The target is tRNA 2-thiouridine synthesizing protein C from Marinagarivorans.

Target sequence: MQPCDLLFIFRHSPYGSSLGREGLEAALAAGAFEQNMAILFLDDGVFQLISNQAAEAIQRKSHQKMSAALPLFGIDTLYAASDSLKARNLDADATTLDVQLLSTDEIRTLMNSAKTVLSF

Starting minibinder sequence: SWDDEEIFEELVEEFEEFFEELKEKIEENKNGDDEEFIIFLFEVIMRSFRIAIKLFKDKGDYKLAIKIMRKLIRILKKILKM

Predicted structure:
Amino acid sequence: MQPCDLLFIFRHSPYGSSLGREGLEAALAAGAFEQNMAILFLDDGVFQLISNQAAEAIQRKSHQKMSAALPLFGIDTLYAASDSLKARNLDADATTLDVQLLSTDEIRTLMNSAKTVLSF
Amino acid sequence: SWDDEEIFEELVEEFEEFFEELKEKIEENKNGDDEEFIIFLFEVIMRSFRIAIKLFKDKGDYKLAIKIMRKLIRILKKILKM
């Protein structure tokens, strides 16, 4: 786990609110600005890492598809809260992005060491 | 400085050339599976470009504006290879 200047915390599901999209757009902009940054998927934000077959069935814009922009913008430091995935019965092996799982203690350390934390 | 201005103008010209290719890629993917993703990338890239212009013209942060332009060109090249 590496220290970072700017930590994005994604707390919301990609469905039912615009916060997931807003966070993704802000993170991509930060990547374009060459910021030393990381993203942590926490709480309901872990749903952003899982394919939603219902959205695919309606052939509309998919958040997981838009998240593929992250590596294009050079954003490679992605974390997910292990307890958040477990609490939601989500399989850590089925995530759509390459994330490193963090314990609650590791998340606390990450948040305390980041110069700036932005929550979405 | 005027050296930074010349560098920035050259980068903007290069960006505009690749950006025109991106517009063509959008037209080629009209009604295709990737149309929405490519339009999304277009929107994010345009927002970042406008910020780079503002940093250069209004804030005088020439080095950051130049860094952003170089990054956007790299991103465009990656997108165009997809």

All structures and outcomes described here are predicted by a model, and none has been measured in an experiment.

## Round 1: F40W/K78D

What does F40W/K78D do to the starting design? F40, on the binder's helix 2, lies against the target's R21, L24, E25, L28 and M66. K78, on helix 3, touches target L72 and hydrogen-bonds to its backbone.

Prediction: The pair is computed to be strongly unfavorable, so the starting design remains the current lead. The model finds no reliable placement for the variant. Tryptophan may be too bulky, and aspartate cannot donate lysine's hydrogen bond, but either substitution could be responsible.

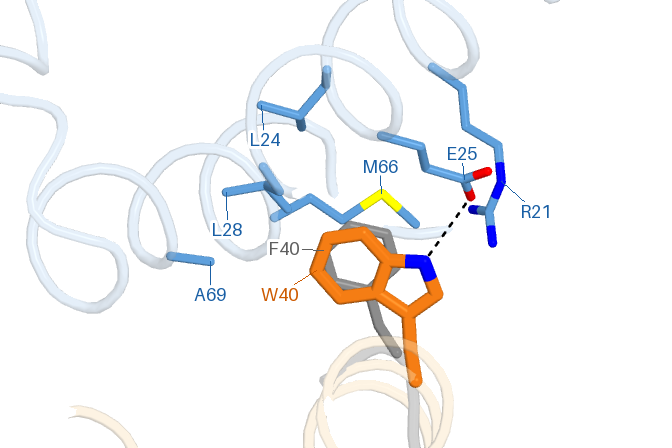
F40W beside target L24, E25, L28 and M66, with the old side chain in gray, the new one in orange and target residues in blue. Throughout, dashed lines are the polar contacts of just the one model drawn; the discussion ignores those that don't recur across predictions.

## Round 2: F40R

How does F40R fare alone? It puts a positive charge where the binder's ring touches the target's L24, L28 and M66, along with the charged R21 and E25.

Prediction: The variant underperforms badly in silico and is dropped. Its position on the target is uncertain. Arginine could in principle pair with E25, but a charge among nonpolar side chains, close to R21, probably costs more than that would repay.

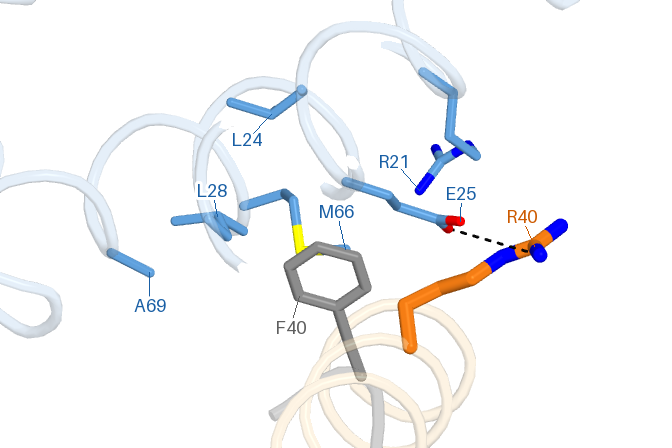
F40R with target R21, L24, E25, L28 and M66.

## Round 3: R47W/I68W

What happens with tryptophans on both contact helices, R47W/I68W? The binder's R47, on helix 2, forms a salt bridge with target E25, while I68, on helix 3, rests against target F33.

Prediction: The effect is large and negative, and the current lead stands. No dependable complex emerges. Losing the charge pair and crowding F33 are both plausible causes that this round cannot separate.

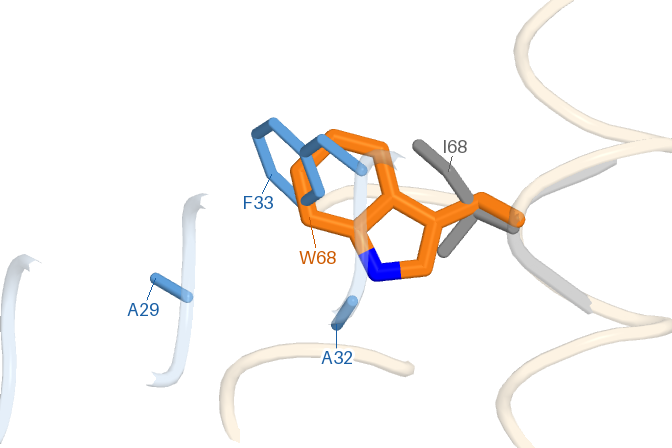
I68W near target A29, A32 and F33, with the variant laid onto the earlier design's pose.

## Round 4: F37P

How does helix 2 take F37P? The binder's F37 spreads across the target's K65, M66, A68, A69 and L72.

Prediction: This design is less likely to bind, by the model, and is set aside. Proline reaches only K65. Binder D33 loses its backbone hydrogen bond to that lysine, and binder L41 shifts from target L72 to F73. The small proline ring probably leaves much of a nonpolar patch uncovered, and it may also disturb the helix.

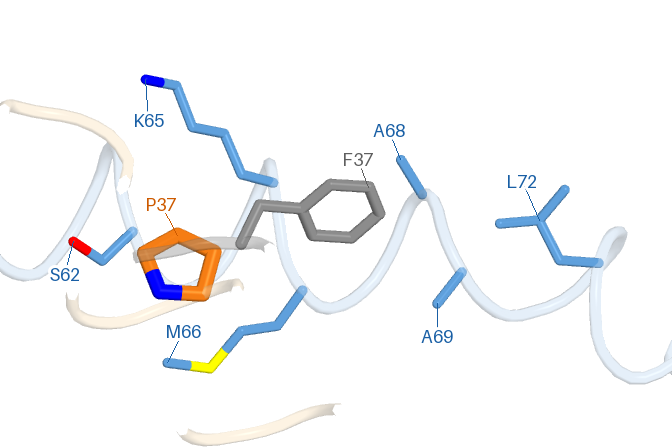
F37P facing target K65, M66, A68, A69 and L72.

## Round 5: F40E/I51R

What do the added charges of F40E/I51R bring? Binder F40 covers the patch around target L24, E25 and L28, and I51, further along helix 2, touches target F33.

Prediction: The pair is predicted to be severely damaging and is not kept. The model cannot settle on a bound arrangement. Both substitutions replace a nonpolar contact with a charge, and glutamate may also repel target E25.

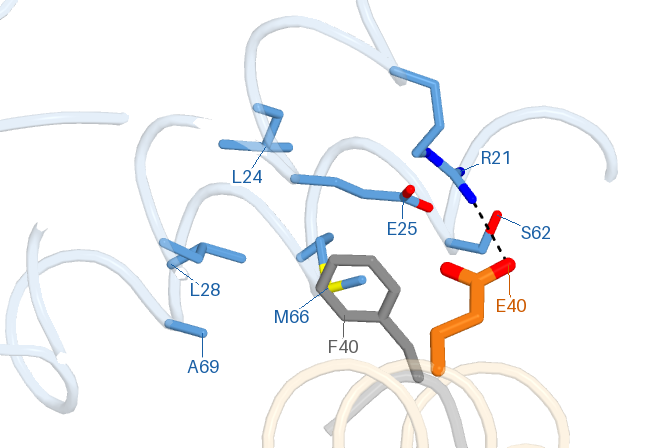
F40E among target R21, L24, E25, L28 and M66.

## Round 6: S48L/K67R

What comes of S48L/K67R? The binder's S48, on helix 2, only grazes target A32 and F33, and K67, on helix 3, lies against target E34.

Prediction: The variant outperforms the starting design by a wide margin in silico and becomes the current lead. L48 packs against target A29 and A32, and R67 forms a salt bridge with E34. Binder L55 and L64 take over from I51 in touching target F33, while binder K71 gives up its salt bridge to E34 and its hydrogen bond to the backbone of target F73.

Leucine probably fills space over the small alanines that serine leaves open, and arginine's broad charged group suits a glutamate. Since they arrive together, neither can take the credit alone.

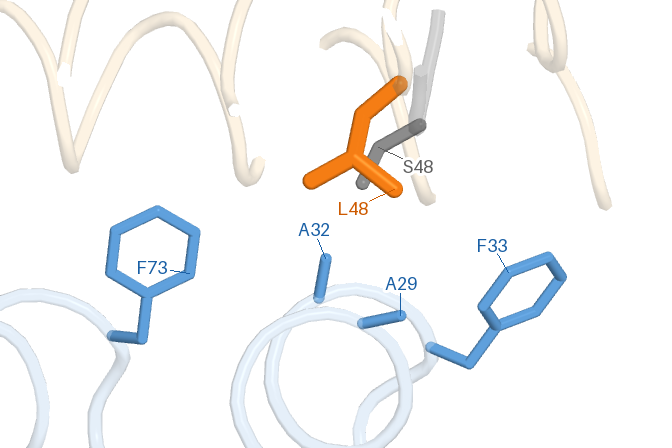
S48L with target A29, A32, F33 and F73.

## Round 7: E36P/F37W

How does E36P/F37W play out near the start of helix 2? In the current lead, E36 hydrogen-bonds to target S62 and touches M66, while F37 covers target K65, M66, A68, A69 and L72.

Prediction: The combination is computed to be highly unfavorable and is discarded. W37 keeps the same partners, but P36 hardly reaches S62 or M66, and binder L41 comes away from target A69 and L72. The lost hydrogen bond may matter, or the larger ring may push L41 out of contact.

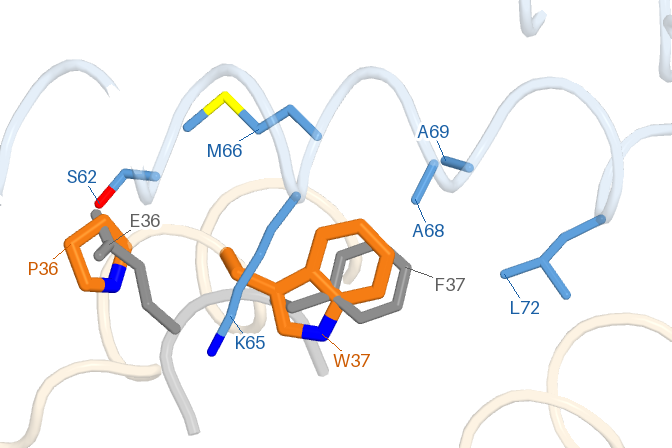
E36P/F37W beside target S62, K65, M66, A69 and L72.

## Round 8: L55Y/L64M

What does L55Y/L64M change? These binder leucines, on helices 2 and 3 respectively, both lean on target F33.

Prediction: The predicted effect is negative, so both leucines stay. Tyrosine and methionine still touch F33, and the contacts do not explain the decline.

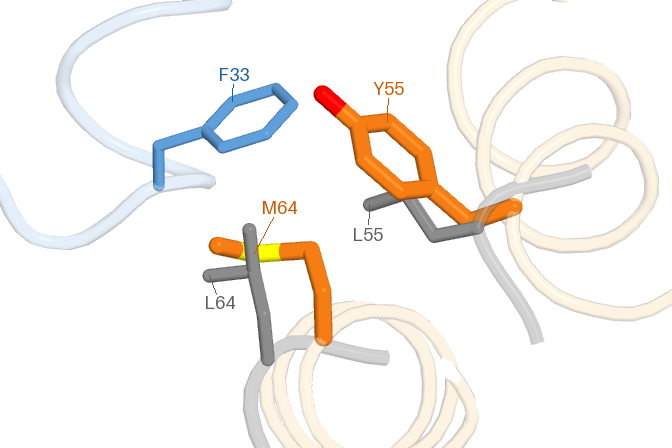
L55Y/L64M around target F33.

## Round 9: E36V/L55W

What follows from E36V/L55W, toward opposite ends of helix 2? Binder E36 meets target S62 and M66, and L55 meets target F33.

Prediction: By the model, this variant is much less likely to bind, and the current lead holds. V36 touches S62 without the hydrogen bond, and W55 stays on F33. Binder L41 and L48 lose target A69 and A32 respectively, and binder K78 loses its hydrogen bond to target L72. Such scattered losses suggest that the binder sits differently.

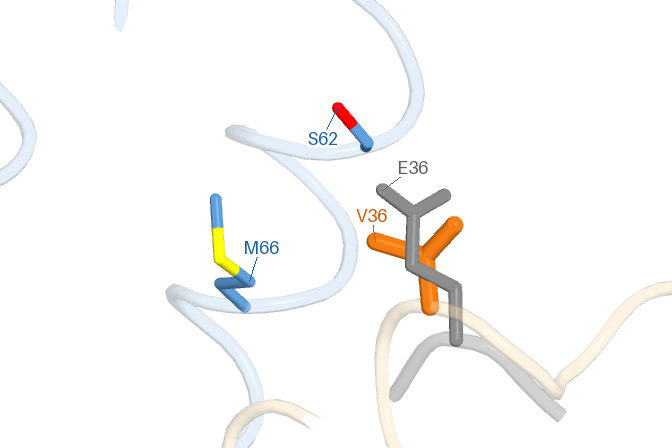
E36V next to target S62 and M66.

## Round 10: I68L

Does moving a side-chain branch, as in I68L, make a difference? The binder's I68 sits on helix 3 against target F33.

Prediction: The substitution is predicted to be advantageous and joins S48L/K67R in the current lead. L68 keeps F33 and also reaches target A32, which binder L48 no longer touches. Leucine branches further from the backbone, which may fit this spot better, and it generally suits helices better than isoleucine does.

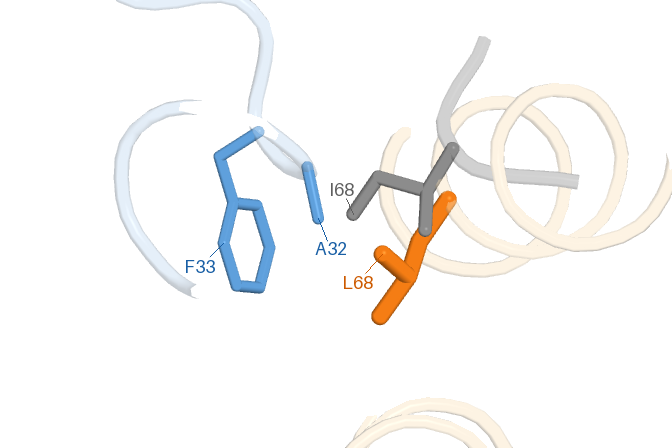
I68L with target A32 and F33.

## Round 11: E36V

What does E36V do by itself? In the current lead, the binder's E36 lies against target K61 and M66.

Prediction: It underperforms in silico, and glutamate stays. Valine only brushes those residues, and binder K78 loses its hydrogen bond to target L72, although binder E43 gains a salt bridge with target R21. A long, acidic side chain may be the better match beside the target's positive K61.

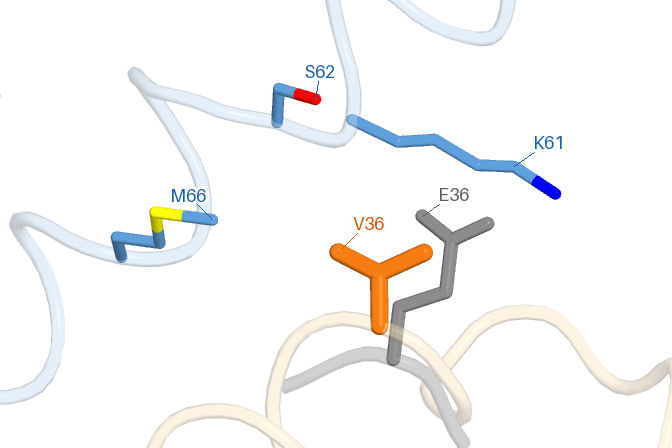
E36V near target K61, S62 and M66.

## Round 12: E36I/R47Q

How does the binder respond when E36I/R47Q removes two charges from helix 2? E36 touches target K61 and M66, and R47 pairs with target E25.

Prediction: The change is computed to be unfavorable and is not carried forward. I36 touches target S62 instead, and Q47 makes no lasting contact. Salt bridges appear from binder E43 to target R21 and from binder K71 to target E34, but they apparently do not make up for what is lost.

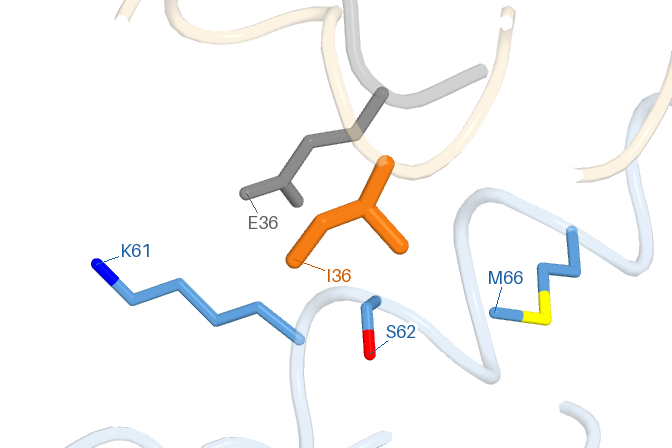
E36I alongside target K61, S62 and M66.

## Round 13: E36W/K78V

What about E36W/K78V? The binder's E36 rests on target K61 and M66, while K78 both touches target L72 and hydrogen-bonds to its backbone.

Prediction: The pair is predicted to be damaging, leaving the current lead in place. W36 lies against target K61 and K65, and V78 still touches L72 but cannot form the hydrogen bond. Binder L41 also loses target A69. Nonpolar contact may be a poor replacement for polar interactions at either site.

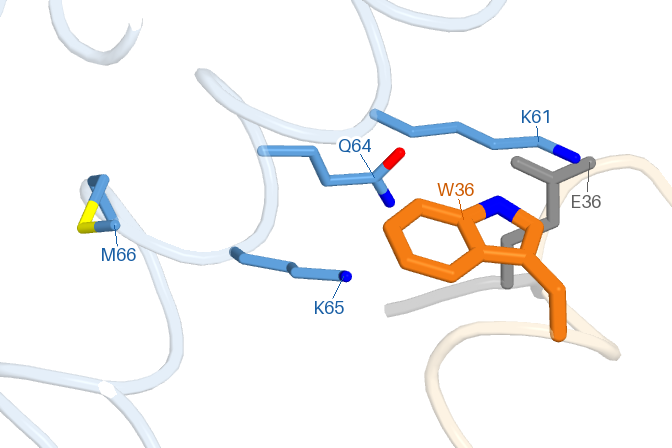
E36W with target K61, Q64, K65 and M66.

## Round 14: E36Q/F40I

What happens when E36Q/F40I keeps one site polar and the other nonpolar? Binder E36 contacts target K61 and M66, and F40 spans target R21, L24, E25, L28 and M66.

Prediction: The predicted effect is strongly negative, and neither substitution is kept. Q36 has no stable partner, and I40 merely skims R21 and E25. Binder L41 also parts from target L72. Isoleucine probably lacks the ring's reach, though the loss of E36 may contribute.

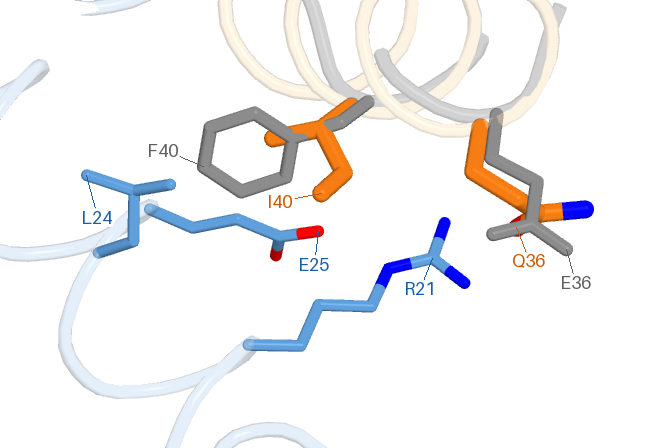
E36Q/F40I with target R21, L24 and E25, the old binder laid onto the new pose.

## Round 15: I75M

How does the longer, more flexible side chain of I75M fit? The binder's I75, on helix 3, sits against target F73.

Prediction: The model rates this variant less likely to bind, so isoleucine remains. M75 still touches F73 and binder L48 regains target A32, but binder K78 loses target L72 altogether. Methionine may nudge the end of helix 3 away from the target.

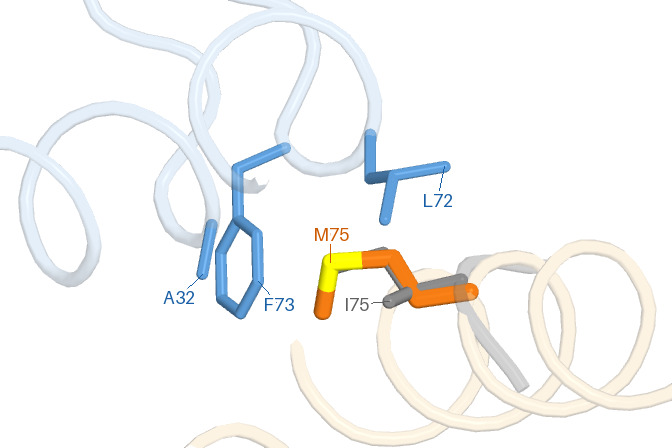
I75M beside target A32, L72 and F73.

## Round 16: F40M/R67W

What results from F40M/R67W? The binder's F40 covers target R21, L24, E25, L28 and M66, and R67 forms a salt bridge with target E34.

Prediction: The variant greatly underperforms the current lead in silico and is dropped. M40 retains only L24 and E25, and W67 touches target F33 and E34 with no charge pairing. Binder L41 trades target A69 and L72 for F73, and binder E43 comes close to the like-charged target E25. Thinner packing along helix 2 and the missing salt bridge could both contribute.

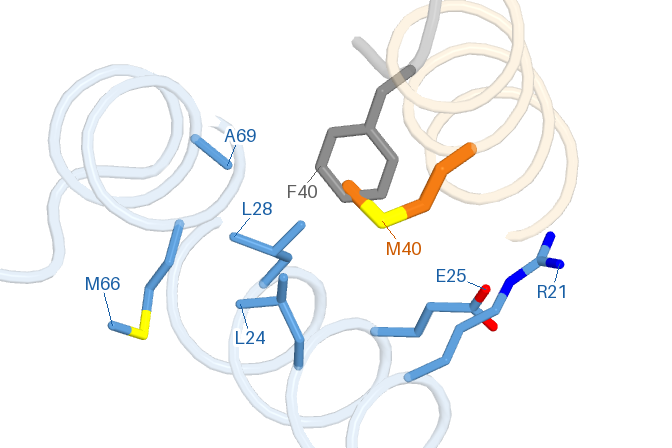
F40M amid target R21, L24, E25, L28 and M66.

## The resulting design

The best design carries S48L/K67R/I68L. It far outperforms the starting design in silico, and the model is confident in its interface.

Final sequence: SWDDEEIFEELVEEFEEFFEELKEKIEENKNGDDEEFIIFLFEVIMRLFRIAIKLFKDKGDYKLAIRLMRKLIRILKKILKM

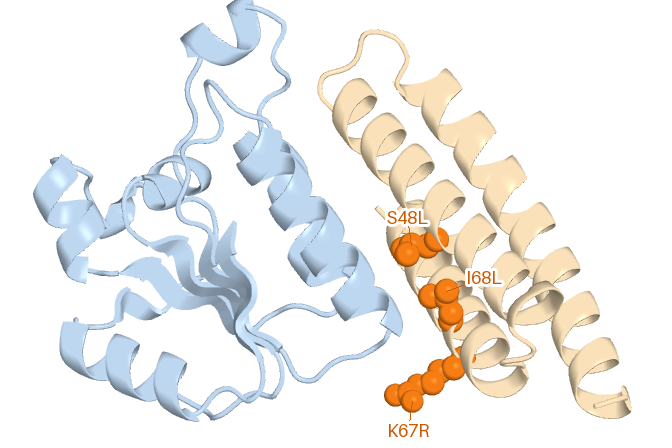
The whole final complex, with the target in pale blue, the binder in pale orange and the S48L/K67R/I68L side chains as orange spheres.

## What this target wants

The predictions favor a nonpolar face built from binder helices 2 and 3. Phenylalanine suits position 37, over target M66, A69 and L72, and position 40, over target L24, L28 and M66. Binder L41, V44, I75 and M82 extend that face across target L72 and F73. Leucines at 48, 55, 64 and 68 cover the patch formed by target A29, A32 and F33, though only L68 shows its predicted benefit in isolation.

Around this face, the model favors complementary polar groups: binder R47 for target E25, binder R67 and R74 for target E34, binder K78 for the backbone of target L72, and binder E36 near target K61.

The predictions argue most strongly against replacing binder F40, since every variant that does so falls far behind, although only F40R is tried alone. They also disfavor proline at 37, methionine at 75 and giving up E36. Extra bulk offers no shortcut: every variant with an added tryptophan underperforms, always in company with another substitution. Nor is a new salt bridge enough, as the one from binder E43 to target R21 appears only in variants predicted to be less likely to bind.